# A minibinder interface on a JAB domain-containing protein

The target is a JAB domain-containing protein from Comamonadaceae, and the sequence shown may be a single domain of it.

Target sequence: MKFALPGAEWSLQFDEAAVSMLQRRMQRWSRSKESVGQLFTNDLTASTIVISKVTSLKARRASWSSVAFDPIEAMRQRQDLLQEGLYCIGLWHTHPEAMPTPSGTDERLAADHARAAISVLNGFAFVIVGNRPFPEGWYVGFHDTARFLKADFSRS

The starting binder is an 85-residue miniprotein with four helices: RRRRISAGLLLILIHEFLKQFPGPGAPELMAEVEKIYLADDDDDDEEADDKKAEKMIKAFEEKYVKPNPSPKAEKQLKMLKEMLQ

The two are predicted to dock like this:
């Protein structure tokens, strides 16, 4: 279950547990609560980066000055999972649309992560789960410090 | 109005940097930036958030970058200062 980046030698893959977890969080209606969380991999250097762990964060009202989740909770999850050899490589959240696209806020958050992690990561993944099944209902993107790229689903 | 990094994101990013590049005083710095973030402020107050972010970057510079100079630490500090602009 791979998503390929245009012009890149590497790809993102989601294992079955990660897909199942994200599908269960689908926001079917606009009145339902948005879900948000983090994406983890055990190998930042592989040509296929496998998302093998997905976490949830308590969603909160977004504002100009805060993220849509508690950064203390996010930091603690990263600390705990590092002890299991897992590294945060991205964020996910839900939209109540069939074919979601990132907002300006989403793109800015991805850019900020990629730019600030320039010493540590080659980029930062951002997944939006819409209200249709995987893969058509998902937007999978990656910010490589220069631009935000949409990843395309690969049947292989 | 220019885009600014939020104090919440900055907290996470300093943590990610110190995880990759630990050094003398890293746990104490992490505790200090967490304390700055948790100070009793209105989360919706843009001016208060900017002041928290400024304090965090200053703490990173004074308590980590200056005592532990390296090209990576200086590059990280420069990037974070630019993101606050």
């Amino acid at each position: 279950m791979k998503f390929a980046l245009p012009g890149a030698e590497w790809s993102l893959q989601f294992d079955e547990a990660a897909v199942s977890m994200l599908q269960r969080r689908m926001q079917r209606w606009s009145r339902s609560k948005e879900s948000v969380g983090q994406l983890f991999t055990n190998d930042l250097t592989a040509s296929t980066i496998v998302i093998s762990k997905v976490t949830s964060l308590k969603a909160r009202r977004a504002s100009w000055s805060s993220v849509a989740f508690d950064p203390i909770e996010a930091m603690r999850q990263r600390q705990d999972l590092l002890q299991e050899g897992l590294y945060c490589i991205g964020l996910w959240h839900t939209h109540p649309e069939a074919m979601p696209t990132p907002s300006g806020t989403d793109e800015r958050l991805a850019a900020d992560h990629a730019r600030a992690a320039i010493s540590v990561l080659n980029g930062f993944a951002f997944v939006i789960v819409g209200n249709r099944p995987f893969p058509e209902g998902w937007y999978v993107g990656f910010h490589d410090t220069a631009r935000f790229l949409k990843a395309d689903f690969s049947r292989s | 109005r220019r885009r600014r990094i939020s104090a919440g994101l900055l907290l996470i990013l300093i943590h990610e940097f110190l995880k990759q590049f630990p050094g003398p005083g890293a746990p104490e710095l992490m505790a200090e930036v967490e304390k700055i973030y948790l100070a009793d402020d209105d989360d919706d107050d843009e001016e208060a958030d900017d002041k928290k972010a400024e304090k965090m970057i200053k703490a990173f510079e004074e308590k980590y970058v200056k005592p532990n100079p390296s090209p990576k630490a200086e590059k990280q500090l420069k990037m974070l200062k630019e993101m606050l602009q």

The site centers on two helical stretches of the target, P71 to L82 and R108 to A117, bordered by loops carrying W64 and I118 to V120. All structures and binding effects here are model predictions, and experiments might show otherwise. Each candidate mutates the current lead, the best binder so far, and is compared with it.

## Contacts across the binder's helices

The first candidate is E34Y/Q76E. Binder E34, in helix 2, rests against target I72, while Q76, in helix 4, hydrogen-bonds to target S119 and the A116 backbone. With E34Y/Q76E, the binder is predicted to grip the target far worse, and the starting design is kept. No reliable complex emerges. Glutamate cannot donate a hydrogen bond as glutamine does, which may matter, but either mutation could be responsible.

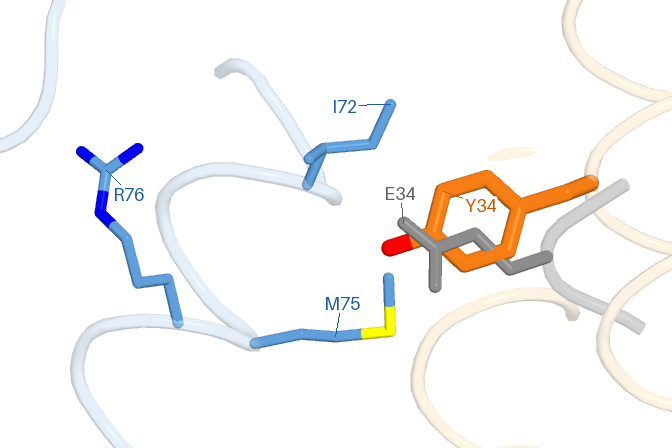
E34Y near target I72, M75 and R76, with the old side chain gray, the new one orange and target residues blue. These views use one predicted model apiece and draw its polar contacts as dashes; the text counts only contacts that most of the models share.

L9V/L11Q alters helix 1, where L9 lies against target L109, D112 and H113, and L11 against target I72 and M75. Following these mutations, the binder is expected to bind more weakly, and neither is retained. V9 reaches only target L109, and Q11 only target M75. Binder I5 gains target D112, and at target M75, binder I12 comes into contact as M30 drops away. A shorter side chain and a more polar one probably cover the surface less well, though their effects cannot be separated.

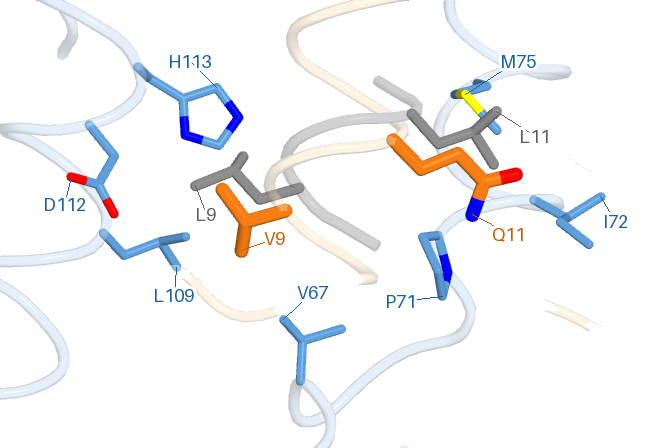
L9V and L11Q among target I72, M75, L109, D112 and H113.

In D49I/K72N, the helix 3 aspartate being replaced touches target W64, and the helix 4 lysine only grazes target S119. Predicted binding strength seems level with the current lead, which stays. I49 meets target S65 as well as W64, and N72 remains marginal, suggesting that a little extra contact at this edge adds little.

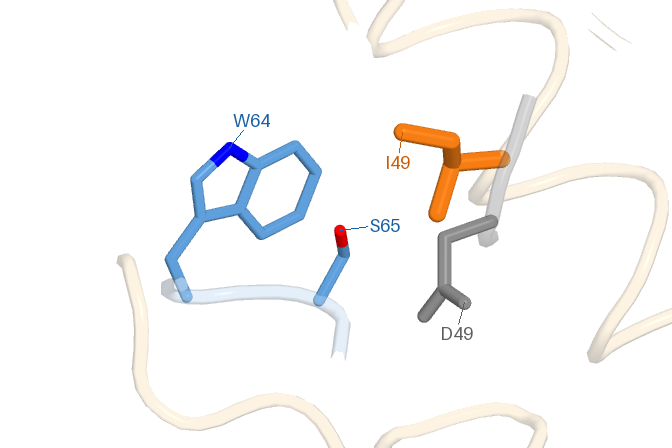
D49I beside target W64 and S65.

S6L/M83Y changes a loop serine that brushes target S65 and V67, and a helix 4 methionine seated on target D112 and A116. With this pair, the modelled grip is far worse, and the candidate is dropped. The binder cannot be placed with confidence. Either larger side chain might crowd the interface.

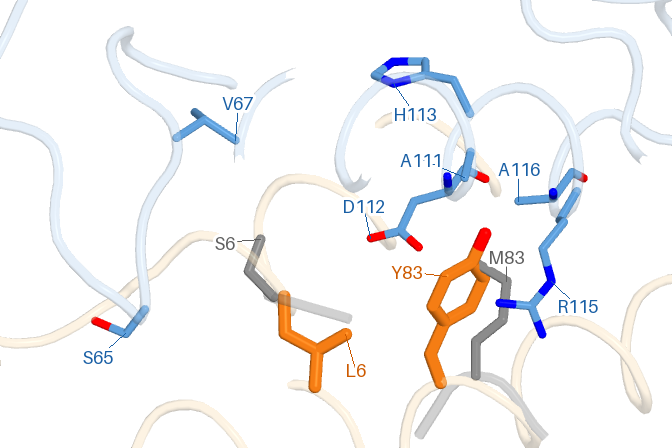
S6L and M83Y, laid onto the earlier design's pose, near target S65, V67, D112 and A116.

## The loops facing target R108 and W64

R3W replaces an arginine in the binder's N-terminal loop that lies against target R108, positive charge beside positive charge. Following R3W, computed binding is weaker, so arginine stays. W3 still contacts target R108 but gains no partner, and binder M30 loses target M75. Removing the like charge is apparently not enough, at least with so bulky a replacement.

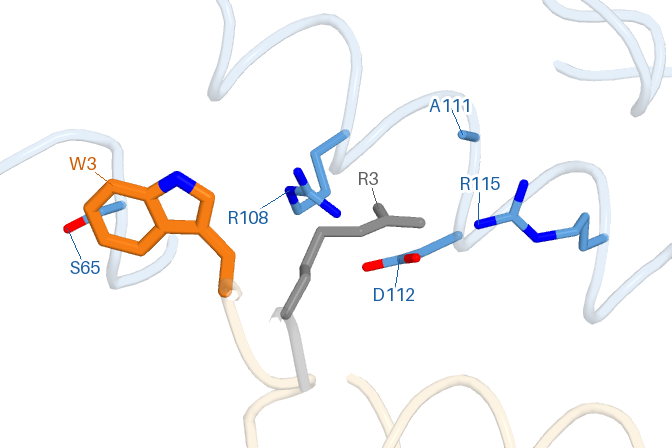
R3W near target R108, D112 and R115.

R3H/M79D changes the same arginine along with M79, which leans on target R115 from helix 4. Binding strength for this variant is predicted to be about level with the current lead, and it is not adopted. H3 keeps the contact with target R108 and hydrogen-bonds to target D112, whereas D79 scarcely reaches target R115 despite their opposite charges. A gain and a loss may be cancelling.

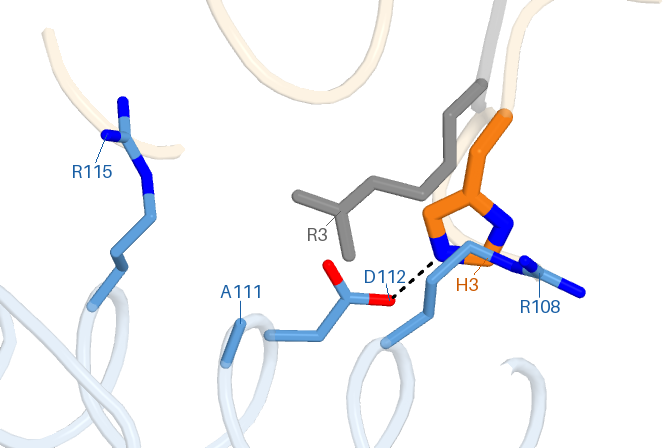
R3H beside target R108, A111, D112 and R115.

D44N neutralizes a binder loop residue at the fringe of target S63 and W64. With D44N, the binder is expected to grip about the same, and the lead is unchanged. N44 forms a backbone hydrogen bond with target W64, perhaps worth little where water can offer a similar bond.

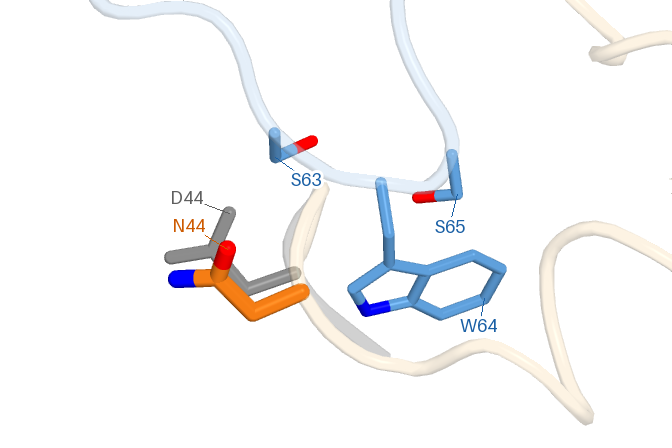
D44N alongside target S63, W64 and S65.

## Helix 1 and the loop before it

I12Y puts an aromatic ring in helix 1, where isoleucine sits against target P71. Following I12Y, the binder is predicted to bind far more weakly, and isoleucine is kept. There is no dependable bound structure to inspect, but the ring plausibly exceeds the space available.

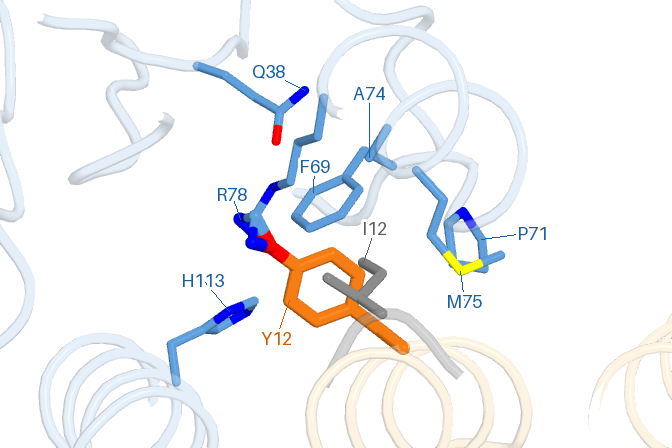
I12Y among target F69, P71, A74, M75 and R78.

I12F/D44Q places phenylalanine at that position facing target P71 and changes the loop aspartate that skims target S63 and W64. Modelled binding strength seems far lower than for the current lead, which stands. The complex is again uncertain. D44Q may contribute, but the parallel with tyrosine points to bulk at position 12 more than to the hydroxyl.

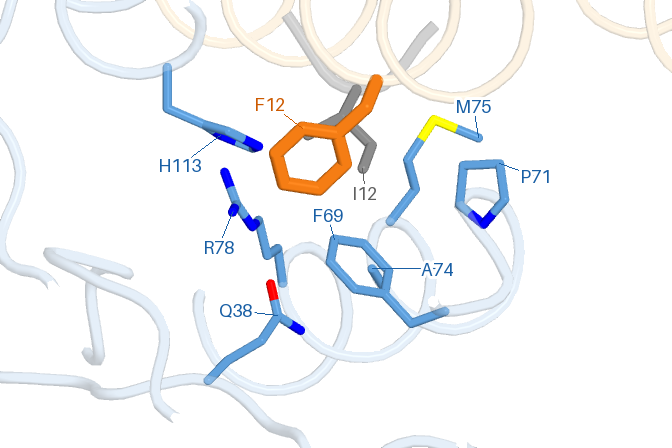
I12F near target P71, A74, R78 and H113.

The next candidate is R3H alone, replacing the arginine beside target R108. With R3H, the binder is predicted to grip far better, and this becomes the current lead. H3 lies against target R108 and D112 and hydrogen-bonds to the latter. In helix 4, M79 gains target I118 and L80 gains target A116. Binder M30 loses target M75, as it does with R3W, so that contact seems dispensable.

Histidine probably eases the repulsion while supplying a bond that tryptophan does not make. Because R3H/M79D only matches the starting design, M79D appears to cost about what R3H gains.

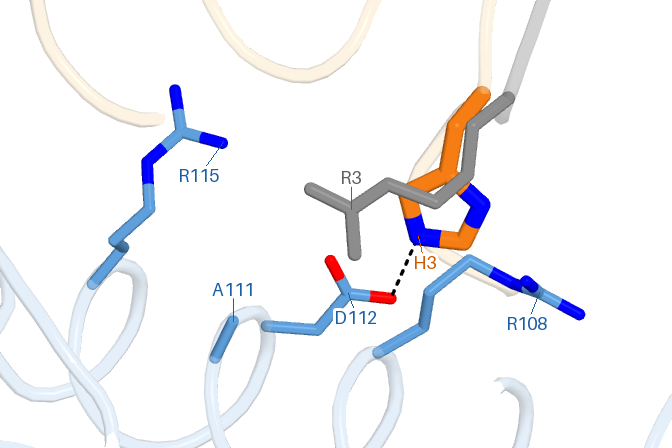
R3H with target R108, D112 and R115.

On this lead, L9R substitutes the helix 1 leucine that touches target D112 and H113. Following L9R, computed binding is far weaker, and the mutation is discarded. Arginine could in principle pair with target D112, but no trustworthy placement is found. Together with L9V/L11Q, this suggests that the position suits a nonpolar side chain of leucine's size.

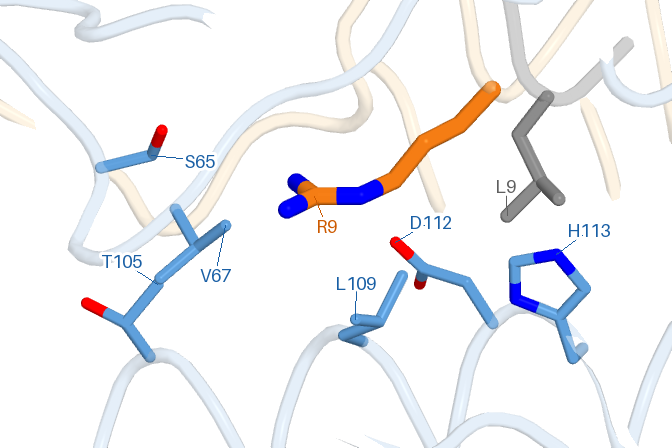
L9R among target V67, L109, D112 and H113.

## Helices 1 and 4 and the rim of the site

K72Y changes a helix 4 lysine that, in the current lead, rests on target S119. Predicted binding strength seems lower than for the lead, so lysine remains. Y72 hardly meets target S119, and a salt bridge between binder E34 and target R76 disappears. Asparagine is also marginal here without an evident penalty in the earlier D49I/K72N, so the local contact does not fully explain the result.

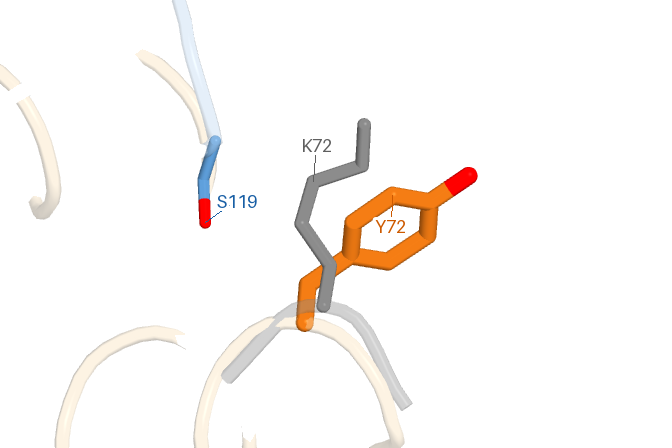
K72Y beside target S119.

I12F/E46F replaces I12, now against target P71 and R78, and E46, which touches target W64 from helix 3. With both phenylalanines, the binder is expected to grip far worse, and neither is carried forward. Its position on the target is unresolved. E46F is not tested alone, but every candidate with a ring at position 12 fares similarly, consistent with a tight space.

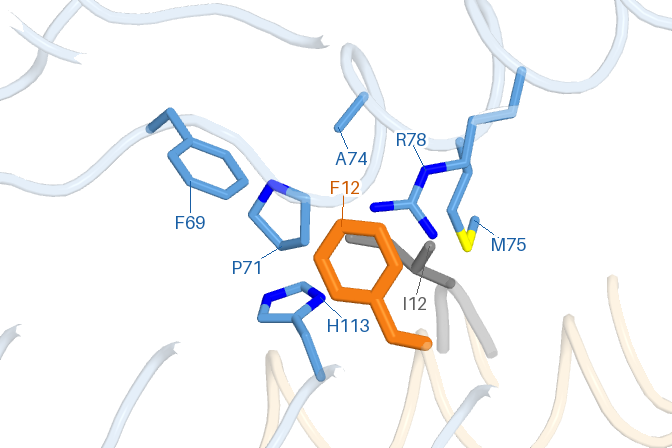
I12F surrounded by target F69, P71, M75 and R78.

H15L/K75A removes a helix 1 histidine that contacts target M75 and hydrogen-bonds to target Q79, plus a helix 4 lysine lying along target I118. Following these mutations, modelled binding is far weaker, and the lead holds. No convincing complex forms. The loss of histidine's polar ring, of lysine's long aliphatic stem, or of both could be the cause.

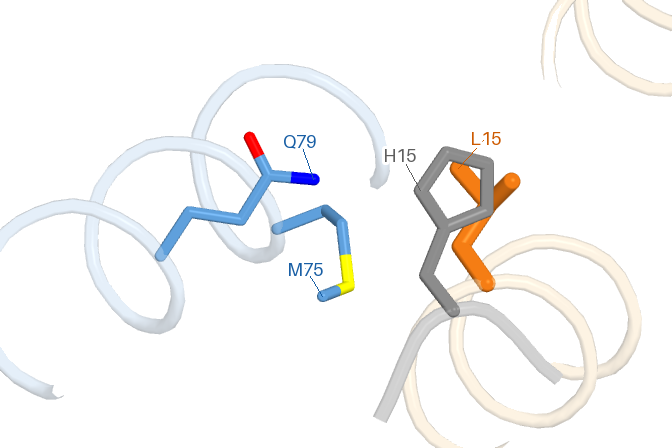
H15L next to target M75 and Q79.

K19L/Q20H alters the end of helix 1, where K19 touches target Q79 and Q20 touches target V120. Binding strength is predicted to be higher than for the current lead, and both mutations join R3H in a new lead. Those contacts persist, while L19 adds target L82 and H20 adds target Y87. Broader nonpolar and aromatic contact is the likely benefit, though neither mutation can be credited alone. Binder H15 loses its hydrogen bond to target Q79, which suggests that bond is not essential.

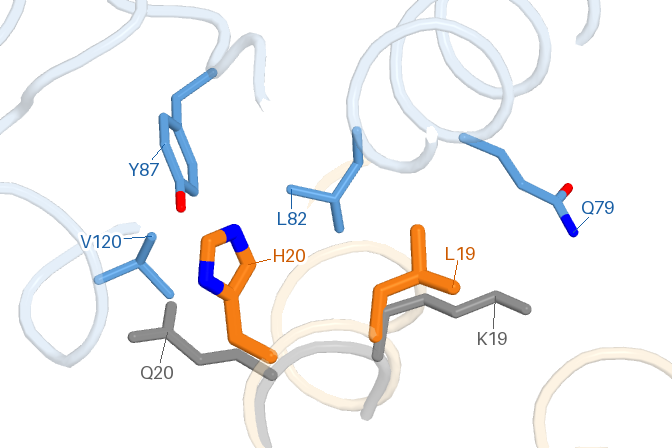
K19L and Q20H with target Q79, L82, Y87 and V120.

Q76N shortens the helix 4 amide that hydrogen-bonds to target S119 and the A116 backbone. With Q76N, the computed grip is about the same, and glutamine is retained. N76 preserves these bonds, adds one to the target S119 backbone and settles against that residue. Binder K72 trades its packing against target S119 for a backbone hydrogen bond, and binder L38 loses target I72. Either amide seems able to serve here.

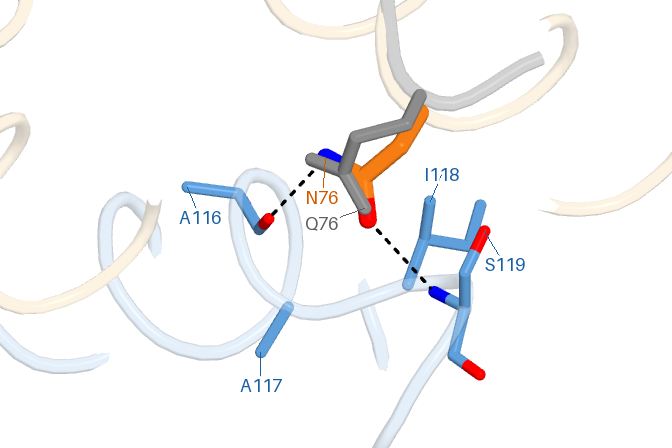
Q76N near target A116, A117, I118 and S119.

L13F enlarges a helix 1 leucine that lies on target H113 and A116. Following L13F, the binder is expected to bind about as strongly as before, leaving the lead unchanged. F13 also reaches target D112, but binder L9 shifts from target D112 and H113 to V67 and L109, and binder H15 loses target Q79. The ring appears to redistribute contact without improving it.

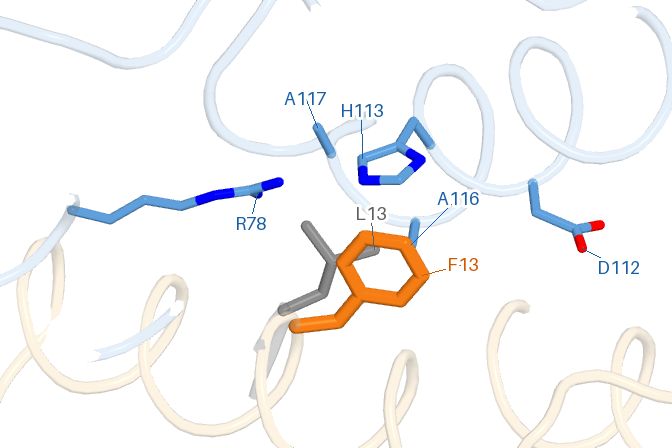
L13F among target D112, H113 and A116.

## The interface as a whole

The best design carries R3H/K19L/Q20H. It is predicted to bind far better than the starting design, and its interface is modelled with confidence.

Final sequence: RRHRISAGLLLILIHEFLLHFPGPGAPELMAEVEKIYLADDDDDDEEADDKKAEKMIKAFEEKYVKPNPSPKAEKQLKMLKEMLQ

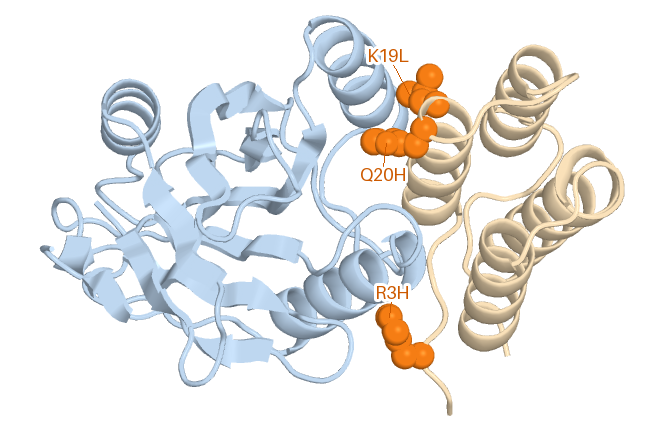
The final complex, with the target pale blue, the binder pale orange and the side chains changed by R3H/K19L/Q20H as orange spheres.

The predictions favor an aliphatic core on binder helix 1, with L9 against target D112 and H113, L11 against target I72 and M75, and I12 against target P71 and R78. Position 13 accepts leucine or phenylalanine. Binder H15 lies on target M75 and Q79, and binder E16, never varied, forms a salt bridge with target R78. At the end of the helix, leucine and histidine at 19 and 20 are favored together, extending the interface to target L82 and Y87.

At binder position 3, the preference is for histidine, a compact, largely neutral side chain that can sit beside target R108 and hydrogen-bond to target D112. Helix 4 does best with methionine at 79, against target R115 and I118, and an amide at 76 for target A116 and S119. Added contacts around target W64 bring no evident gain.

The predictions argue against aromatic rings at binder position 12, arginine at 9, tryptophan at 3, tyrosine at 72 and aspartate at 79. They also disfavor E34Y/Q76E, L9V/L11Q, S6L/M83Y and H15L/K75A as pairs, without showing which member is responsible.